User: The target is the DUF6318 domain-containing protein from unclassified Phycicoccus.

Target sequence: MAVPPAASKKTPEGAEAFARFYTESMDAAMVAGSSAEITALSLRSCNACTRLIKVVDERAAKGQHQEKRSFTLGASQLDPSSSNTRPIVEVLVTNAGGRIVDQEGVTVSKLGEERLNFRHTLAWRDGWRVEKSELIR

Starting nanobody, numbered sequentially: QVQLVESGGGLVQAGGSLRLSCGASGTIDRIYLMGWYRQASGKQRELVASIYSNGRTMYADSVKGRFTISRDNAKNTVYLQMNSLKPEDTAVYYCKALIVRRGDWGFYWGQGTQVTVSS

Computed backbone of the complex, before any changes:
Amino acid sequence: MAVPPAASKKTPEGAEAFARFYTESMDAAMVAGSSAEITALSLRSCNACTRLIKVVDERAAKGQHQEKRSFTLGASQLDPSSSNTRPIVEVLVTNAGGRIVDQEGVTVSKLGEERLNFRHTLAWRDGWRVEKSELIR
Amino acid sequence: QVQLVESGGGLVQAGGSLRLSCGASGTIDRIYLMGWYRQASGKQRELVASIYSNGRTMYADSVKGRFTISRDNAKNTVYLQMNSLKPEDTAVYYCKALIVRRGDWGFYWGQGTQVTVSS
């Protein structure tokens, strides 16, 4: 997935658009069995990003992936506590869950439905990158 | 230069009302977000209410139903109508805005205005 033009702007609107794009890219990475795009969009300082990358890569090494996209994005907003250099964007997600499948389509595990509030802290590195990501309950 | 100027603070008895105003002036392309924070003596500054350029609002649970935030985009001004005031609403109230200018953006703060609610 390519970063949309709107998500490439160094503006509060651009930061929000990027956070939404990154959130959809997390879902896409799980389905594709490839962490390449998420890796390019994440800073090494992001522990949650690294854990997601590891999950995707370990499943891919076993020939496994998530069967279908499962995120539906709700509201998002730039957090009023953000700083000029580290915008913080919250993104609400309904995760429908689903199946992790092997190369033959056989179910190897199941994921439950859940509601998530991602809190992404961004940094500008000739484009937006995720510096930190957390789940807020 | 960007400047936020607050007004409308003061002393009021419990159950009363106050209306705060905050005007933004200077070199401004647009204002993405305006809002109010408050800080009671000895406590951390907390968000009270925010209003985004698209009209979306947020309120702290402690003020929901009693406070109303609004904005006048033509005047770059935000208002906080504070009804049914309680002694625990006593604090310095700060205006904060996310302002875009010259292809850059940032948060700006006002100087604060004291609100005192007597029991």

Model: All structures and binding outcomes here are computed predictions, not measurements.

User: What does the first round, Met58Arg in the binder's CDR2, do?

Model: It comes out about level in the prediction, so the starting design remains the incumbent, the one to beat. Methionine rests against target Gln77. Arginine keeps that contact, reaches Pro80 and forms salt bridges with the target's Asp79 and Glu90. These bring no evident benefit, perhaps because exposed charges interact nearly as well with water.

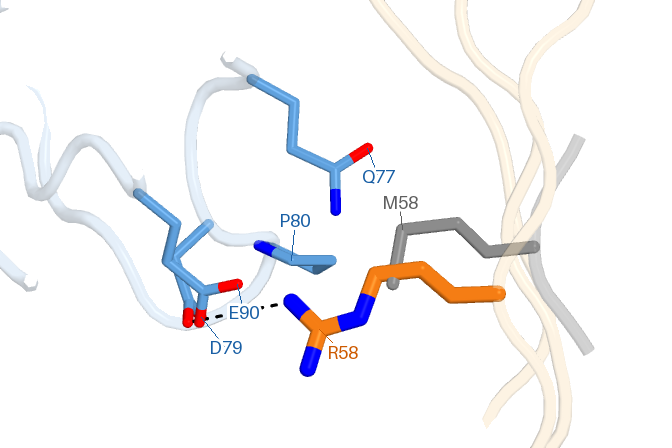
Met58Arg, with the old side chain gray, the new one orange, and target Gln77, Asp79, Pro80 and Glu90 blue. Here and below, any dashes link polar atoms that lie close in one sampled model; the discussion ignores those that don't recur across predictions.

User: What about Arg56Lys in CDR2 with Val100Tyr in CDR3?

Model: That variant is expected to be a much weaker binder. In the incumbent, Arg56 hydrogen-bonds to the backbone of target Ser76 and lies against Gln77, while binder Val100 touches target Pro12. The variant cannot be placed reliably on the target, so its contacts are unknown, and neither replacement can be singled out.

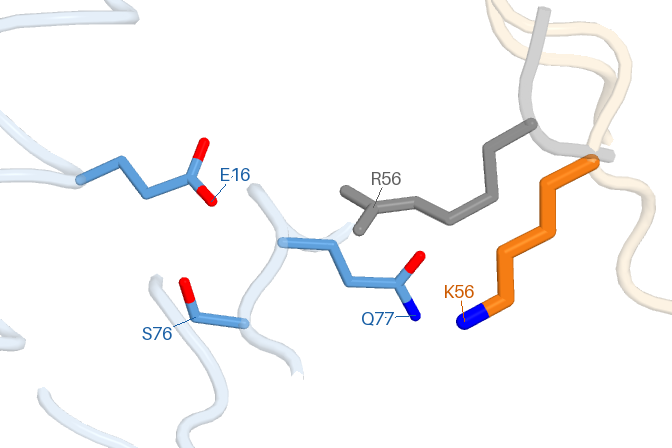
Arg56Lys, shown with target Glu16, Ser76 and Gln77.

User: How does Tyr32His in CDR1 fare?

Model: It falls far behind in the prediction. The tyrosine lies against target Pro12, Glu13 and Leu78 and hydrogen-bonds to Glu16. With histidine, no dependable binding geometry emerges. Its shorter side chain may be unable to span that patch and still reach the glutamate.

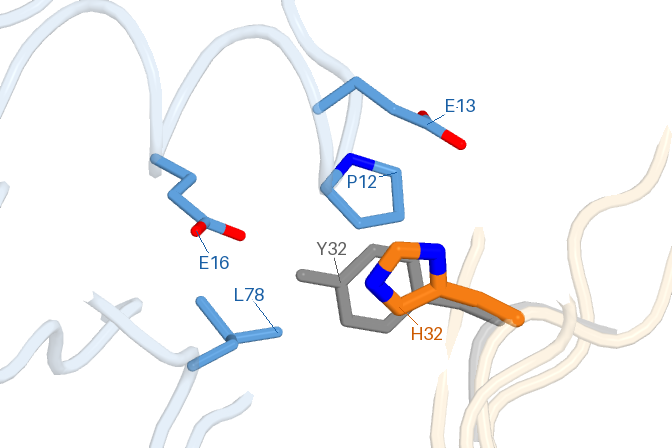
Tyr32His beside target Pro12, Glu13, Glu16 and Leu78.

User: And Tyr52Trp in CDR2 together with Phe107Asp in CDR3?

Model: This design is expected to be a stronger binder and becomes the incumbent. Tryptophan keeps tyrosine's contact with target Gln77 and its hydrogen bond to the Leu78 backbone, and the larger ring also reaches Pro80. Phenylalanine touches target Pro80, Ser82 and Ser83, whereas aspartate touches only Ser83.

Elsewhere, binder Tyr32 and Lys96 gain hydrogen bonds to the target backbone at Leu78 and Ser82, respectively. The binder also gives up Tyr32's contact with target Glu13, Arg56's bond to target Ser76 and Leu98's contact with target Pro12. The credit belongs to the pair, since neither replacement is made alone.

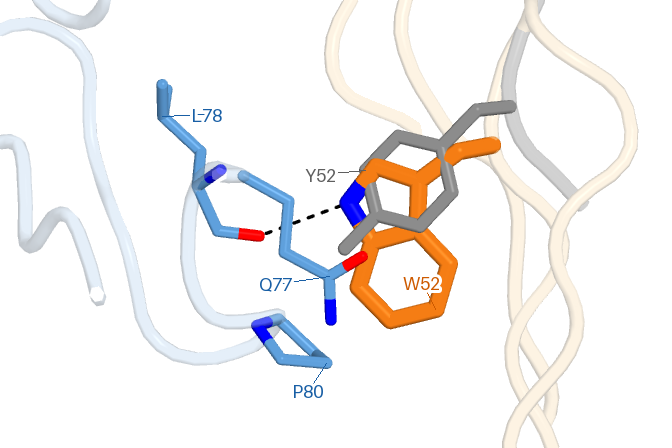
Tyr52Trp beside target Gln77, Leu78 and Pro80.

User: From there, what does Trp52Met do?

Model: It comes out behind in the prediction. Methionine touches target Leu78 and Pro80, but leaves Gln77 and has no side-chain donor for the Leu78 backbone. Binder Tyr32 also loses its hold on target Glu16 and Leu78, bonding to Glu13 instead. Binder Leu47 and Ser50 gain contacts, apparently too little compensation. A ring bearing a hydrogen-bond donor seems to suit position 52.

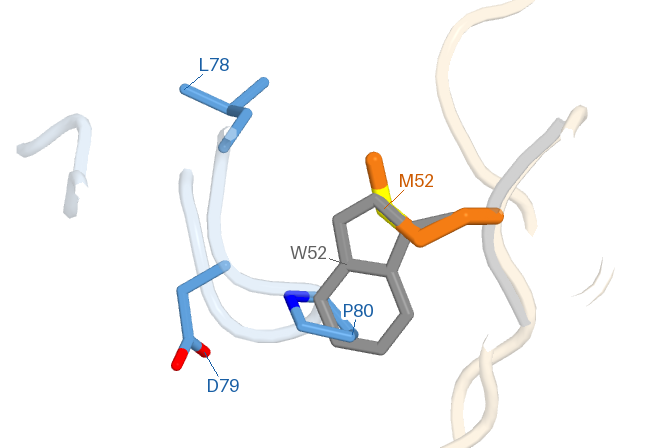
Trp52Met near target Leu78, Asp79 and Pro80, with the old binder laid onto the new pose.

User: What happens with Tyr32Phe and Trp52Phe together?

Model: The prediction puts them far behind, with no trustworthy arrangement of the complex. Both positions stay aromatic, but lose the groups that donate hydrogen bonds to target Glu16 and the Leu78 backbone. That is a plausible cause, though this round cannot divide the loss between them.

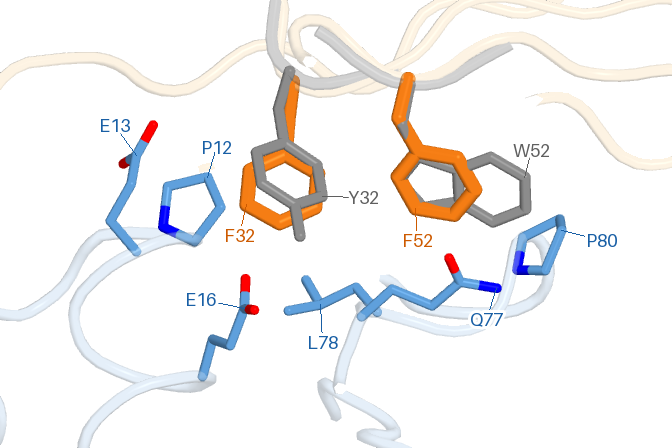
Tyr32Phe and Trp52Phe laid onto the earlier design's pose, with target Pro12, Glu16, Gln77, Leu78 and Pro80.

User: How about Lys96Arg in CDR3?

Model: A weaker binder is expected. Lysine hydrogen-bonds to the target backbone at Pro80 and Ser82, where carbonyl oxygens suit a positively charged donor. Arginine bonds to the same residues, so the contacts do not explain the difference.

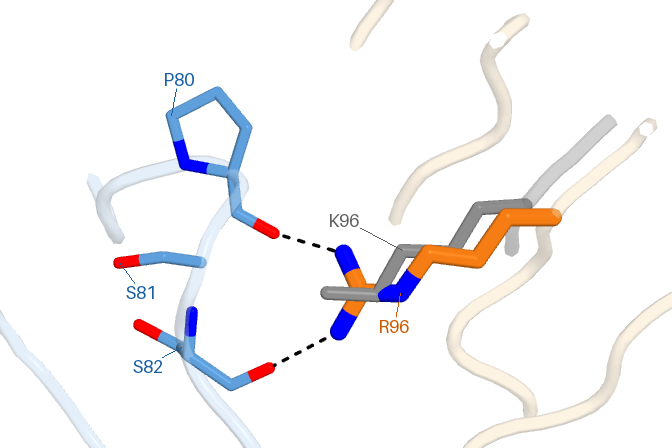
Lys96Arg beside target Pro80, Ser81 and Ser82.

User: What of Trp105Phe with Asp107Phe, both in CDR3?

Model: The pair trails the incumbent in the prediction. Binder Trp105 spreads across a broad target patch and hydrogen-bonds to the backbone of target Lys10. The smaller phenylalanine still touches target Lys10, Thr11, Pro12 and Trp128, but loses that bond and the contacts with Leu78, Ser83, Asn84 and Pro87. The restored binder Phe107 lies along target Ser82 to Asn84 and takes over a backbone bond to Asn84. Reduced coverage at 105 may matter, but its effect is not isolated.

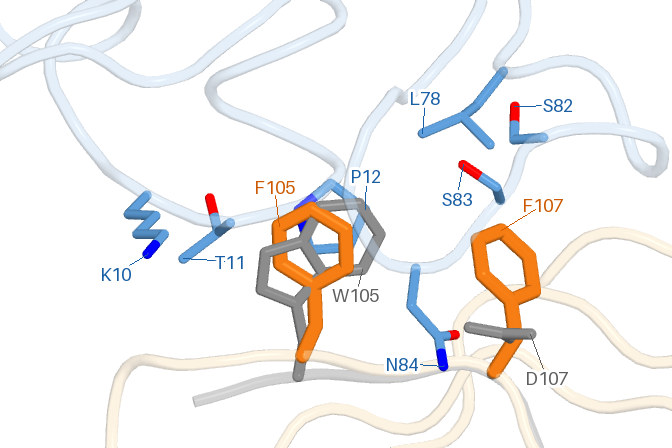
Trp105Phe and Asp107Phe with target Lys10 to Pro12, Leu78 and Ser82 to Asn84.

User: Where does Arg30Leu in CDR1 land?

Model: Far behind in the prediction. Arginine forms a salt bridge with Glu13 on a target helix, which the uncharged leucine cannot do. The variant's placement is uncertain, but the result suggests that this charge pair helps anchor CDR1.

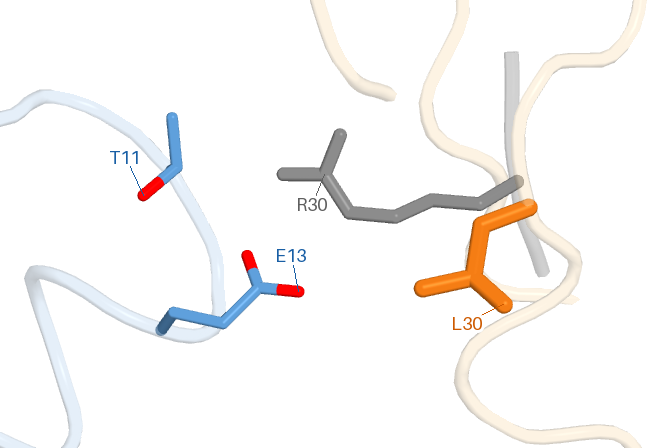
Arg30Leu beside target Thr11 and Glu13.

User: And Trp52Ser combined with Lys96Thr?

Model: This is expected to be a much weaker binder. The incumbent's Trp52 and Lys96 hydrogen-bond to the target backbone at Leu78, Pro80 and Ser82. Serine and threonine can donate hydrogen bonds too, but are probably too short to reach. There is no reliable model of the complex to check this against.

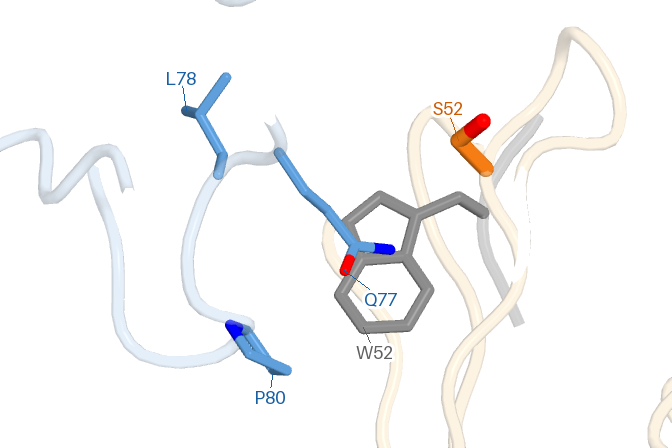
Trp52Ser beside target Gln77, Leu78 and Pro80.

User: What does Tyr32Phe do by itself?

Model: It comes out far behind in the prediction, without a settled position on the target. Only the hydroxyl is removed, which points to its hydrogen bonds with target Glu16 and the Leu78 backbone as central. A ring to cover target Pro12 and Leu78 appears insufficient.

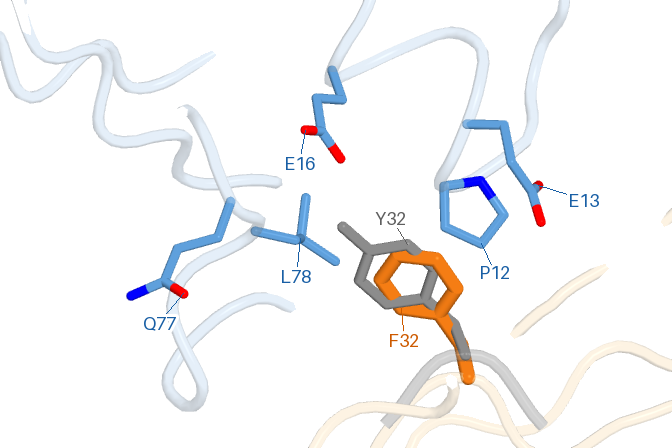
Tyr32Phe with target Pro12, Glu16 and Leu78.

User: How do Tyr32Asp and Val100Thr fare together?

Model: A much weaker binder is predicted, and its contacts cannot be read with confidence. Aspartate removes the ring and would put negative charge near target Glu13 and Glu16. Threonine adds polarity where valine meets target Pro12. Either could contribute, although position 32 is already sensitive on its own.

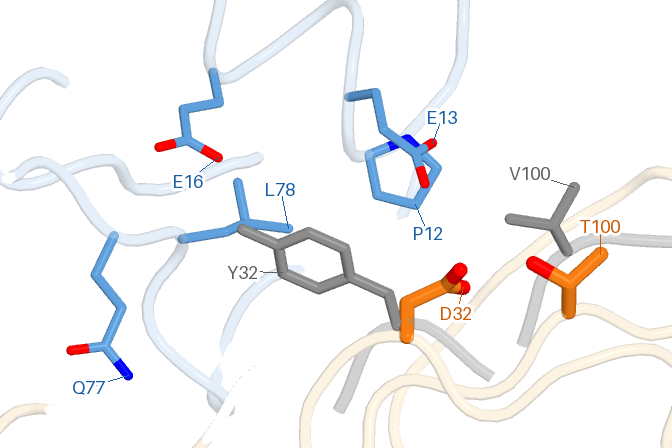
Tyr32Asp and Val100Thr with target Pro12, Glu13, Glu16 and Leu78.

User: What about Arg56Asn in CDR2?

Model: It comes out ahead in the prediction and is carried forward. Both the incumbent's arginine and the new asparagine hydrogen-bond to target Gln77, so the contacts offer no clear reason. Possibly the shorter, neutral side chain sacrifices less freedom of movement to make the bond.

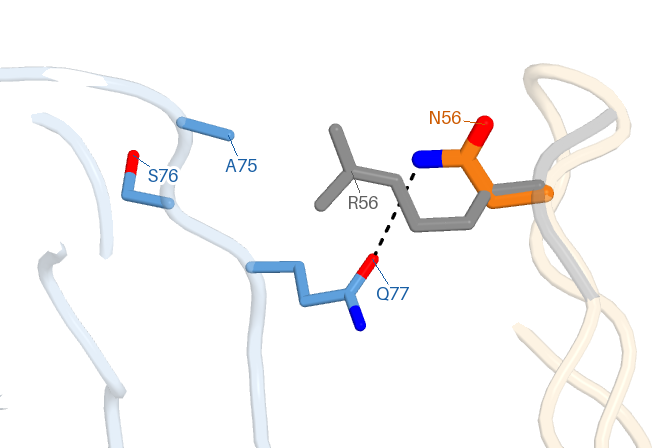
Arg56Asn beside target Ala75, Ser76 and Gln77.

User: And Gly35Ala in CDR1?

Model: The result is expected to be a stronger binder, making it the new incumbent. Glycine has no consistent target contact, while alanine just grazes target Pro80, and binder Leu98 gains contact with target Leu78. The added methyl may fill a small gap or steady the binder's backbone.

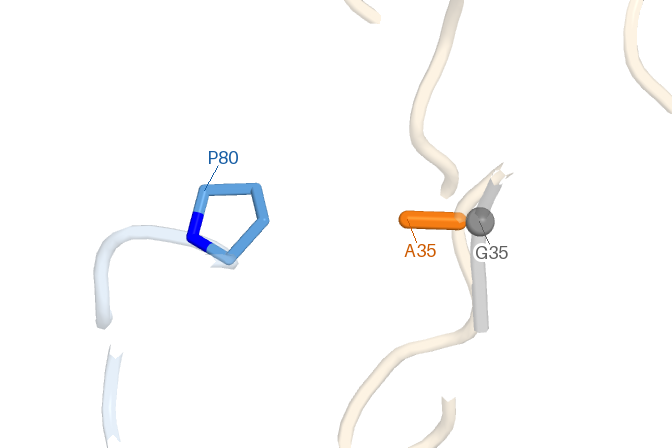
Gly35Ala beside target Pro80.

User: What does Asp107Leu do to that design?

Model: It drops behind in the prediction. Leucine touches target Ser82 as well as Ser83, but binder Lys96 loses its bond to the target's Ser82 backbone, and binder Leu98 trades target Leu78 and Ser82 for Pro12. Aspartate may suit this polar loop better than a hydrophobic side chain does, which also fits both comparisons involving phenylalanine here.

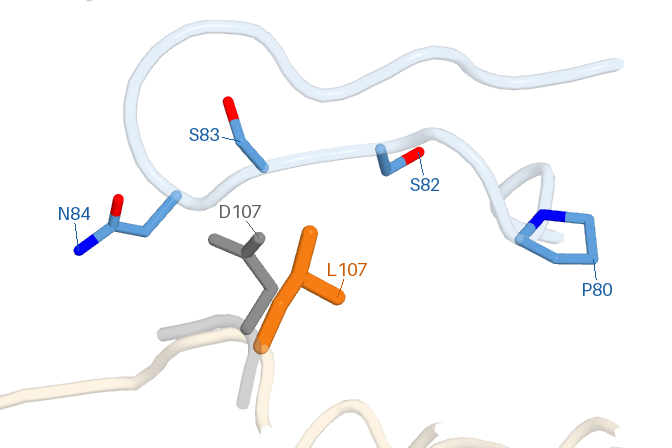
Asp107Leu with target Pro80, Ser82, Ser83 and Asn84.

User: How does Tyr32Pro turn out?

Model: The prediction leaves it far behind. Proline retains only the contact with target Pro12, losing those with Glu16 and Leu78. Binder Leu98 and Trp105 also let go of target Leu78, although binder Trp52 gains packing there. The tyrosine thus seems to support its neighbours' contacts too.

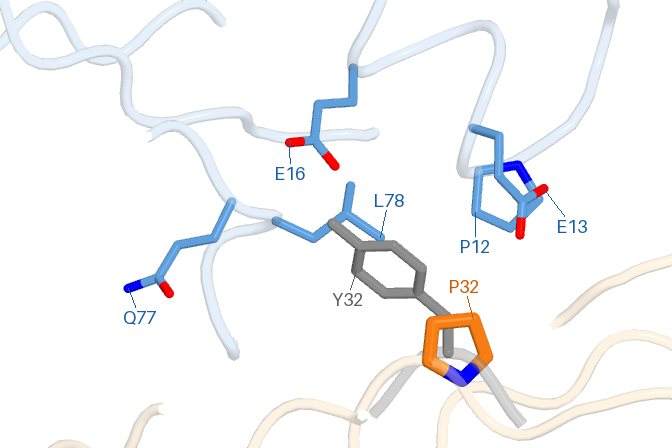
Tyr32Pro with target Pro12, Glu16 and Leu78.

User: What about Arg30Trp with Tyr32Val?

Model: That combination is expected to be a much weaker binder. Tryptophan only brushes target Glu13, where arginine makes a salt bridge, and valine keeps target Pro12 but none of tyrosine's hydrogen bonds. Binder Asn56 loses its bond to target Gln77, and binder Leu98 and Trp105 lose target Leu78. Both replacements plausibly contribute.

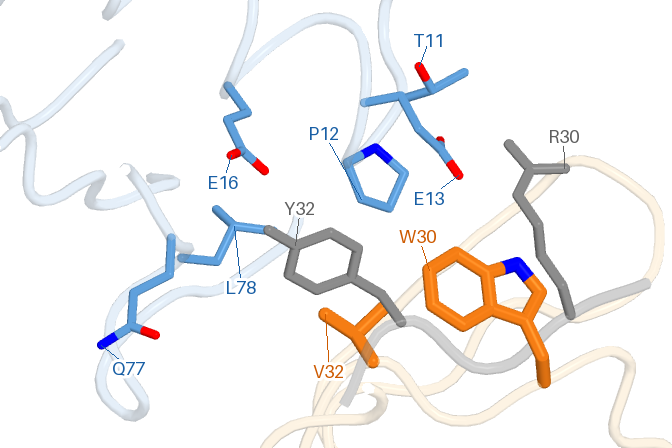
Arg30Trp and Tyr32Val with target Pro12, Glu13, Glu16 and Leu78.

User: Which design is best overall, and what does this target want?

Model: The design carrying Gly35Ala, Tyr52Trp, Arg56Asn and Phe107Asp comes out far ahead of the start in the prediction, with a confidently modelled interface.

Final sequence: QVQLVESGGGLVQAGGSLRLSCGASGTIDRIYLMAWYRQASGKQRELVASIWSNGNTMYADSVKGRFTISRDNAKNTVYLQMNSLKPEDTAVYYCKALIVRRGDWGDYWGQGTQVTVSS

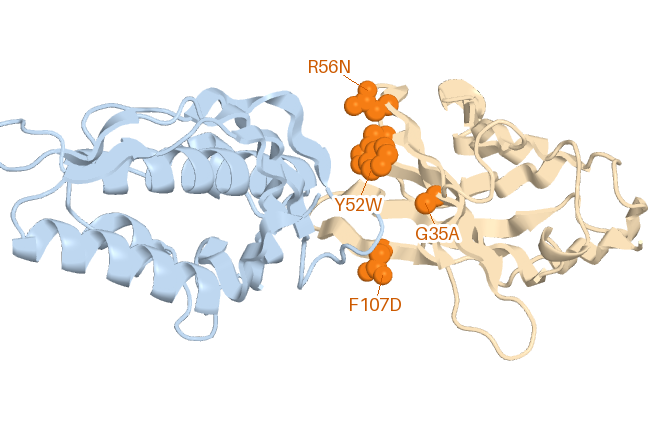
The final complex, with the target pale blue, the binder pale orange and side chains that differ from the start as orange spheres.

At the target's helix, the predictions favor binder Arg30 opposite target Glu13 and, above all, binder Tyr32, whose hydroxyl links target Glu16 to the Leu78 backbone. Along the target's strand and loop from Gln77 to Ser82, they favor donors that reach the backbone: an aromatic one, tryptophan, at binder position 52, and lysine at 96. Binder Trp105 covers a broad patch across the target's loops, while binder Leu33, Tyr37, Leu47 and Ser50 surround target Pro80, though none of these five is tested individually.

Around that core, the predictions prefer a small alanine at binder position 35, a neutral asparagine at 56 and a polar aspartate at 107. They argue against removing the hydroxyl at 32, replacing the charge at 30, shrinking 52, or putting arginine at 96 or a hydrophobic side chain at 107. Extra contacts alone, such as the salt bridges from position 58, are not enough to improve predicted binding.